# Fitting a minibinder to a helical face of a rubrerythrin-domain protein

How do you cover a helical surface where aromatic and aliphatic side chains lie among acids and bases? Burying nonpolar groups pays, but taking water away from a charge is costly unless a partner replaces it. That was the problem for a 68-residue minibinder against a rubrerythrin diiron-binding domain-containing protein from unclassified Anaerolineae.

Target sequence: MAFLEAADIVDLAMQLEKNGEAFYRAAAKKAASSEIQSLFEDLADQEVKHYAVFSKLREDTRHRVLMSNEEWDWYVGYLNATVDSALFKGPDKALAAAEQVADEKEAVRMAIGFEKETLLFFYDMRDMVPAPDRSFVDKVVAEEKSHIRRLAGFL

Starting binder: QNLSPEQKKALEEAEKLKEEFDKKFEELLEGEGTDEQYEEVRKIIFEIFSIFMKYNLDPSDMPKMLFQ

Here is the predicted structure of the unmutated complex.
């Protein structure tokens, strides 16, 4: 019998931040305008900071059981339906996504989709971490909203 | 598309919910982002997911529909 722990969700969040960093670094290299290039590099740097936040939270989530096998199967299906599978499948898929965009505006649109997916995922996390840690997740959620607004400014 | 009539109707329903999702998500992004606003958006996504599961549509198509 398998079960999902809060640490498993935090590990997923850490992987998403690594994949997001990889996407933004690759997209920055392809960006034609210096403004979009600079934005992508700044967003990549913020993903690194978010990774560090989640890494520290991970210690508080050890052995915290969240859900049964049945609940886990449903939740995995829900996640697959609400997040870009390329970014959840690993950094190779995130890099491939960045390589396949036709131009920097397409990269910005893909990034907005990514940020919306992760925003909703991080909001779900608020209920999965211990209550004292919730404010750190809230800050990441607020920063992901800011990413979306900044990206939308270039469309 | 080689979708059944039932599947095509289900996709039409999902697309109407996607329009509601877009509106509510934009409100969430422009405003404070209250718990109520996040829950409202999450419920719409769950409804769309439930339609996909009920009618055997491929849920891996949902992220593109929702976020592009």
């Amino acid at each position: 019998m398998a079960f999902l722990e809060a640490a498993d969700i935090v590990d997923l969040a850490m992987q998403l931040e690594k994949n997001g960093e990889a996407f933004y670094r690759a997209a920055a290299k392809k960006a034609a305008s210096s403004e979009i290039q600079s934005l992508f590099e700044d967003l990549a740097d913020q993903e690194v900071k978010h990774y560090a936040v989640f890494s520290k939270l991970r210690e508080d989530t050890r052995h915290r059981v969240l859900m049964s096998n049945e609940e886990w199967d449903w939740y995995v299906g829900y996640l697959n339906a609400t997040v870009d599978s390329a970014l959840f499948k690993g950094p190779d898929k995130a890099l491939a996504a960045a390589e396949q965009v036709a131009d920097e505006k397409e990269a910005v649109r893909m990034a907005i989709g990514f940020e919306k997916e992760t925003l909703l995922f991080f909001y779900d996390m608020r209920d999965m971490v211990p209550a004292p840690d919730r404010s750190f997740v809230d800050k990441v959620v607020a920063e992901e909203k800011s990413h979306i607004r900044r990206l939308a400014g270039f469309l | 598309q080689n979708l059944s009539p039932e599947q095509k109707k289900a996709l039409e329903e999902a697309e109407k919910l996607k329009e509601e999702f877009d509106k509510k998500f934009e409100e969430l992004l422009e405003g404070e982002g209250t718990d109520e606003q996040y829950e409202e958006v999450r419920k719409i996504i769950f409804e769309i997911f439930s339609i996909f599961m009920k009618y055997n549509l491929d849920p891996s198509d949902m992220p593109k529909m929702l976020f592009q």

All structures and binding effects here were predicted by computer, and none was measured at the bench. Each variant was built on the current lead, the best design up to that point. Residues mentioned with numbers up to 68 belong to the binder, and higher ones to the target.

## R42V

Arg42, on the binder's second helix, formed a salt bridge with the target's Asp124. Modeling suggested that, upon R42V, the binder lost much of its affinity. No reliable bound arrangement emerged. Valine cannot hydrogen-bond through its side chain, so it probably left the carboxylate without a partner.

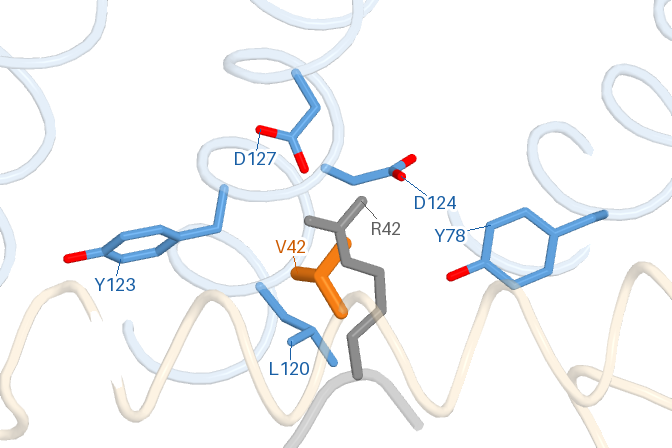
R42V near target Tyr123, Asp124 and Asp127, with the old side chain gray, the new one orange and target residues blue. The close-ups each come from a single predicted structure, whose polar contacts are dashed; a bond that most other predictions lack is treated as absent in the text.

## R42I+F67N

This variant replaced both Arg42, the partner of Asp124, and third-helix Phe67, which lay against target Gly113, Lys116, Glu117 and Leu120. Binding was expected to fall steeply relative to the current lead. The binder could not be placed with confidence, and losing either the salt bridge or the aromatic cover might explain that.

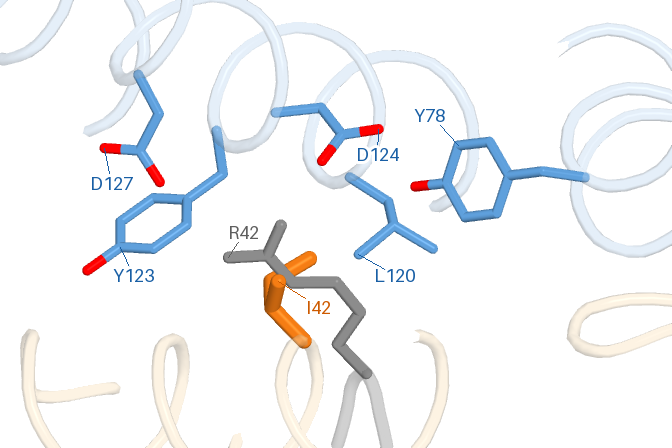
R42I beside target Leu120, Tyr123 and Asp124.

## V41K+F67L

Val41 on the second helix only grazed target Leu120, while Phe67 covered the patch from Gly113 to Leu120. By the model's reckoning, V41K+F67L was a far weaker binder than the current lead. Its position was uncertain. A new charge near a leucine and a smaller side chain at 67 were both plausible costs.

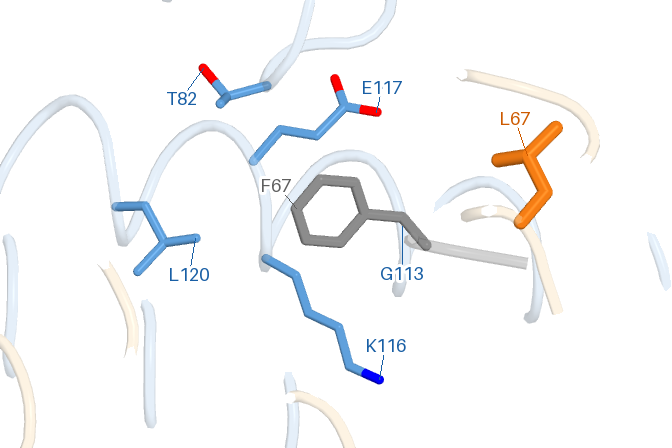
F67L, overlaid on the earlier pose, near target Gly113, Lys116, Glu117 and Leu120.

## L29F+F49L

Leu29, ending the first helix, lightly brushed target Lys116, Leu119, Lys145, Ile148 and Arg149. Second-helix Phe49 rested on Trp74, Gly77, Tyr78 and Ala81. Modeling suggested that, with L29F+F49L, the binder roughly retained its affinity, and the starting design stayed ahead by default.

Phe29 pressed against Lys145, Ile148 and Arg149 and made a backbone hydrogen bond to Lys145, whereas Leu49 kept only Gly77 and Tyr78. A gain at one end may have offset a loss at the other.

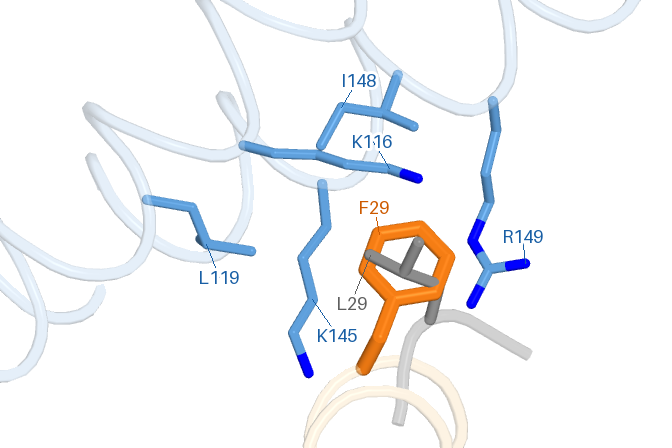
L29F among target Lys145, Ile148 and Arg149.

## R42N

Asparagine took the place of the arginine that paired with target Asp124. Binding was expected to stay about level with the current lead, which was kept. Asn42 hydrogen-bonded to Asp124, and a close approach of like charges between binder Glu39 and target Asp127 disappeared. Set beside R42V, this suggested that a polar partner for Asp124 mattered more than a positive charge.

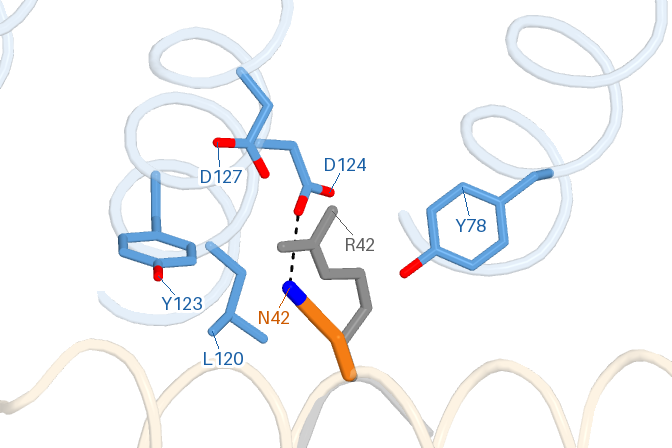
R42N with target Tyr123, Asp124 and Asp127.

## F25L+V41L

Phe25 on the first helix sat against target Lys116, Leu119 and Leu120, and Val41 just reached Leu120. By the model's reckoning, changing both to leucine gave a much weaker binder. No dependable complex was available to inspect. Leucine may have been a poor substitute for the broad ring at 25, or too bulky at 41.

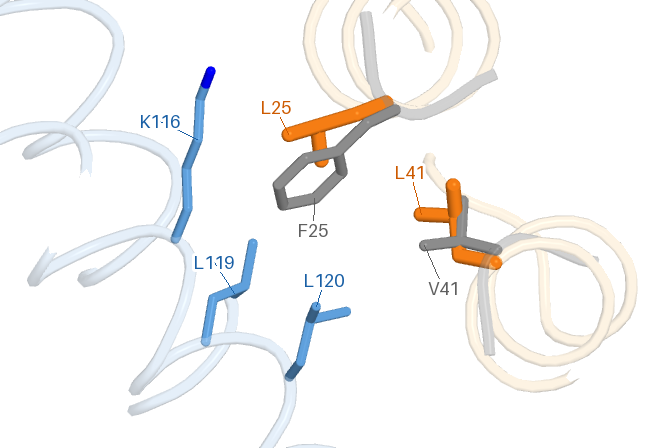
F25L+V41L, overlaid on the earlier pose, by target Lys116, Leu119 and Leu120.

## F46K+P63I

Second-helix Phe46 touched target Trp74, and third-helix Pro63 touched Ala81 and Asp84. Modeling suggested that, upon F46K+P63I, the binder gained affinity, and this variant became the current lead.

Lys46 still lay along Trp74, which Arg42 now reached too, and Ile63 met Tyr78, Ala81 and Thr82. Lysine's methylenes and charge both suit an indole face, while isoleucine offers more nonpolar surface than proline. Either mutation could have supplied the gain.

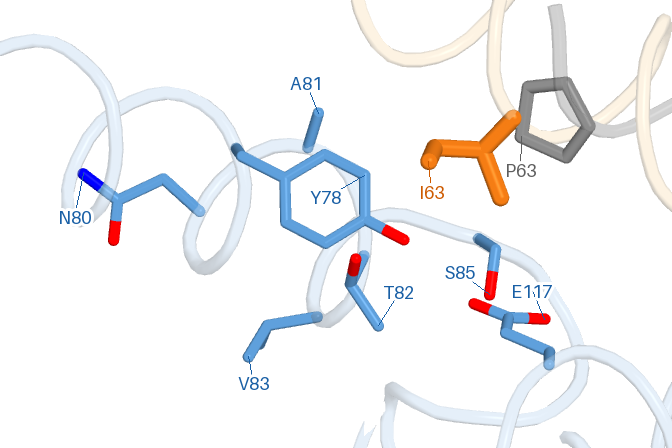
P63I next to target Tyr78, Ala81 and Thr82.

## R42H+F67Y

In the new lead, Arg42 contacted target Trp74 and Asp124, and Phe67 still covered Gly113, Lys116, Glu117 and Leu120. With R42H+F67Y, binding was expected to decrease sharply. The model offered no trustworthy placement. Histidine might have missed Asp124, or the tyrosine hydroxyl might have been crowded.

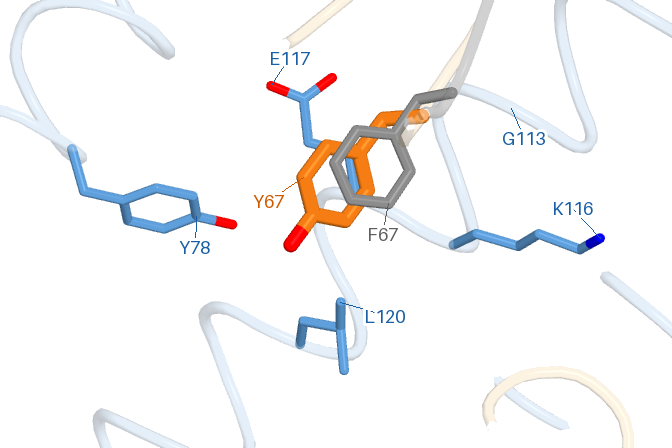
F67Y, overlaid on the earlier pose, near target Gly113, Glu117 and Leu120.

## F25Q+F49L

Two rings were exchanged here: Phe25, on target Lys116, Leu119 and Leu120, and Phe49, now on Trp74 and Gly77. By the model's reckoning, the variant bound far more weakly than the current lead. Its contacts could not be established. Since F49L had been tolerated alongside L29F, polar Gln25 was the likelier cause, though it was never tested alone.

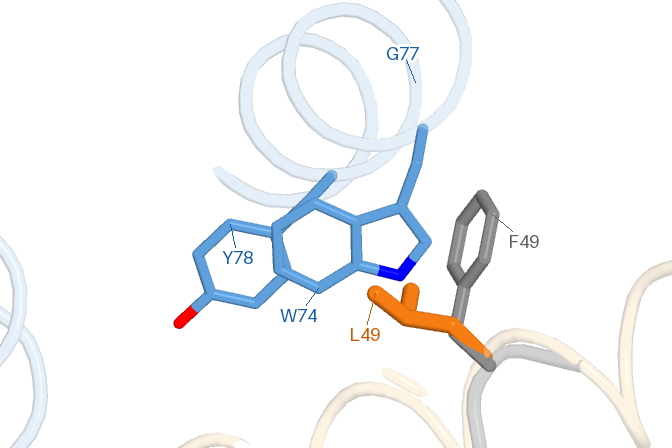
F49L, overlaid on the earlier pose, beside target Trp74, Gly77 and Tyr78.

## F25Y+K46G

This pair added a hydroxyl to Phe25, over target Lys116, Leu119 and Leu120, and removed the Lys46 side chain from Trp74. Modeling suggested that the binder lost affinity.

Tyr25 kept its neighbors and added a hydrogen bond to the Lys116 backbone. Gly46, however, scarcely reached Trp74, and Arg42 lost that contact too. Uncovering the tryptophan, or loosening the helix with glycine, seemed the more probable cost.

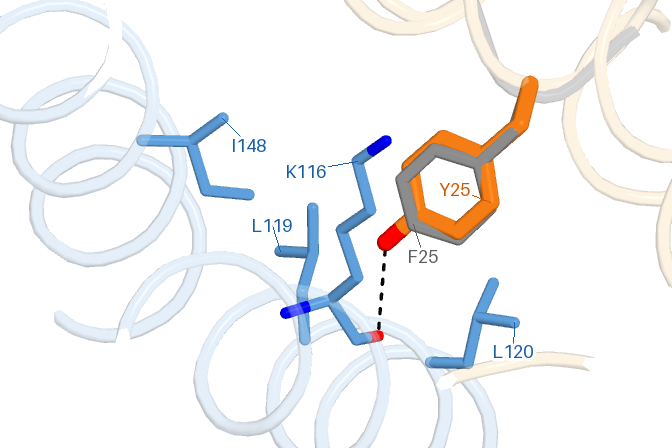
F25Y with target Lys116, Leu119 and Leu120.

## L29I+E30M

Leu29 now leaned on target Ile148, while Glu30 in the following loop had no lasting contact. With L29I+E30M, binding was expected to increase, and both mutations were carried forward.

Ile29 reached Lys116, Leu119 and Ile148, with a backbone hydrogen bond to Arg149, and Met30 lay against Arg149. Binder Tyr38 left Leu120 and Phe67 left Gly113, but the added nonpolar cover apparently outweighed this. Neither mutation could be credited separately.

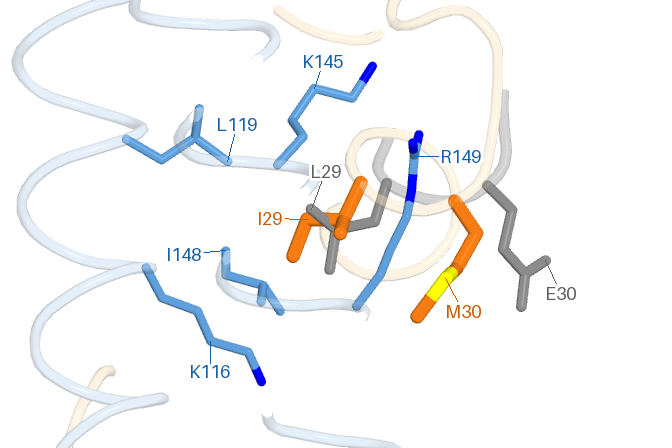
L29I+E30M among target Lys116, Leu119, Ile148 and Arg149.

## I29D

Aspartate replaced the isoleucine that touched target Lys116, Leu119, Ile148 and Arg149. By the model's reckoning, I29D was a stronger binder, and it became the current lead.

Asp29 formed a salt bridge with Lys116, and the binder shifted. Leu28 and the Phe25 backbone also engaged Lys116, and Met30 reached Ala152, while some first-helix contacts with Leu119, Leu120 and Tyr123 were lost. The charge pair probably favored a new seating around the lysine.

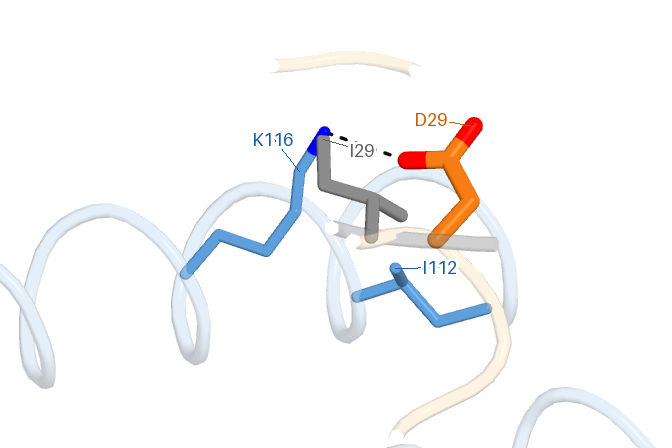
I29D near target Ile112 and Lys116, with the old binder laid onto the new pose.

## T34M

Loop residue Thr34 made only glancing contact with target Tyr123 and Lys145. Modeling suggested that, upon T34M, affinity dropped greatly. Met34 settled against Lys145, but the binder moved, losing the Asp29 salt bridge to Lys116, the Gly33 backbone bond to Lys145 and the Phe25 contact with Leu120. The longer side chain seemed to unseat more valuable contacts than it created.

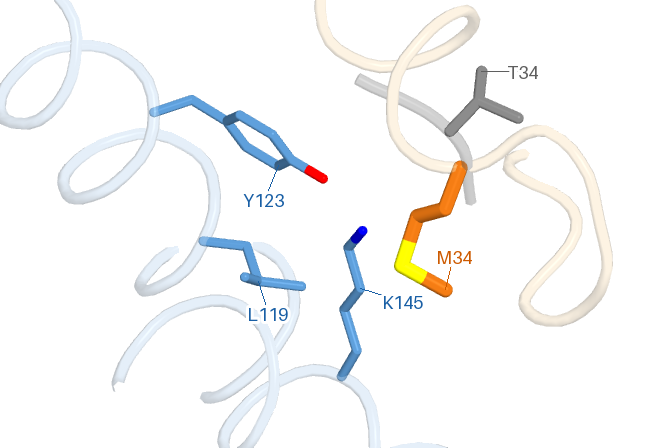
T34M beside target Leu119, Tyr123 and Lys145.

## D29W+F49V

Asp29 paired with target Lys116, and Phe49 spanned Trp74, Gly77, Tyr78 and Ala81. With D29W+F49V, binding was expected to fall far below the current lead.

In a shifted complex, Trp29 spread over Lys116, Lys145, Ile148 and Arg149, while Val49 touched only Trp74. The salt bridge was gone, as were the Leu28 contact and Phe25 backbone bond to Lys116. Either end of the interface could have been responsible.

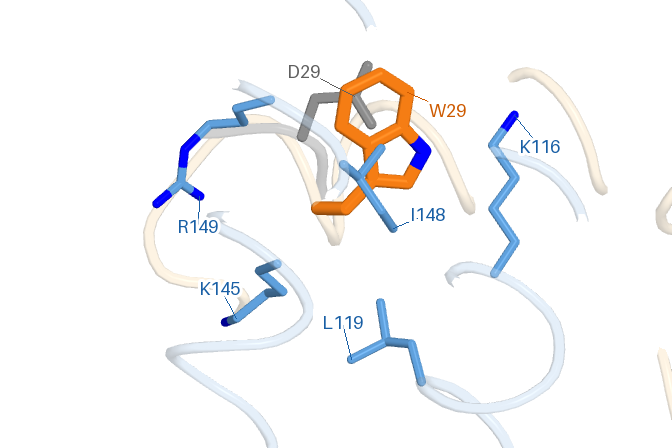
D29W among target Lys116, Lys145, Ile148 and Arg149, with the old binder laid onto the new pose.

## M30R

Arginine replaced the loop methionine that rested on target Ala152. By the model's reckoning, M30R was about as good a binder as the current lead, and it was not adopted. Arg30 merely skimmed Ile148, Arg149 and Ala152, suggesting that this side chain contributed little in the present seating.

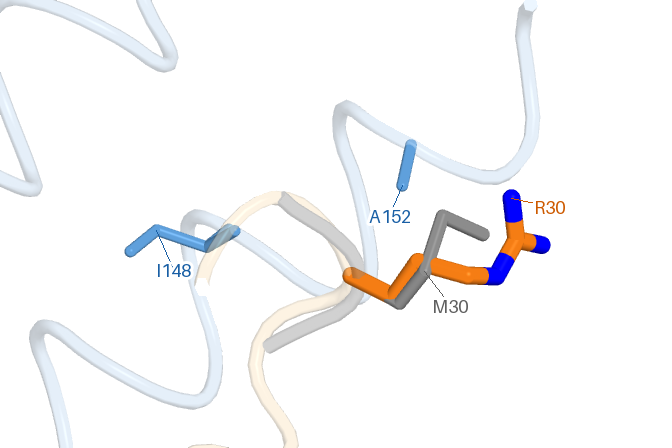
M30R near target Ile148 and Ala152.

## F25T+R42K

Phe25 covered target Lys116 and Leu120, while Arg42 lay on Tyr123 and bridged to Asp124 and Asp127. Modeling suggested that, upon F25T+R42K, the binder suffered a large loss of affinity.

Lys42 preserved both salt bridges. Thr25 kept the backbone hydrogen bond to Lys116 but none of the ring's packing, and Leu28 came off Lys116. That pointed to position 25 without isolating it.

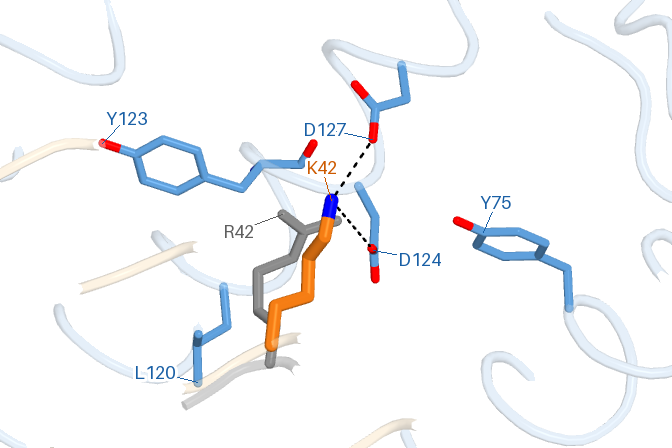
R42K with target Tyr123, Asp124 and Asp127.

## The resulting design and what this target wants

The best design came from the I29D variant. Relative to the start it carried L29D+E30M+F46K+P63I, and it was predicted to bind far better, with a confidently modeled interface.

Final binder: QNLSPEQKKALEEAEKLKEEFDKKFEELDMGEGTDEQYEEVRKIIKEIFSIFMKYNLDPSDMIKMLFQ

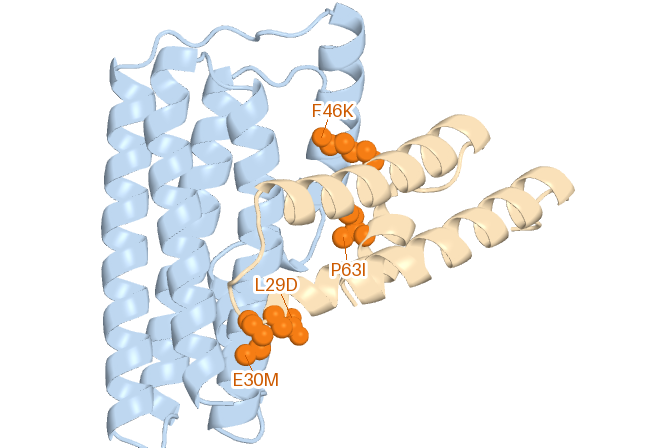
The whole final complex, with the target pale blue, the binder pale orange and side chains that differ from the start as orange spheres.

The predictions favored phenylalanines at binder positions 25 and 67, covering target Leu120 and its neighbors. Every variant that changed either fared worse, although each carried a second mutation. Along the target stretch from Trp74 to Thr82, they favored Lys46 together with Ile63, and Phe49 gave broader cover than leucine or valine.

Around that nonpolar center, they favored specific polar partners: an acid at 29 for target Lys116, and a hydrogen-bond donor such as arginine or asparagine at 42 for Asp124. Position 30 accepted methionine or arginine. They argued against valine at 42, methionine at 34 and probably glycine at 46, and against added bulk that moves the binder away from its salt bridge with Lys116.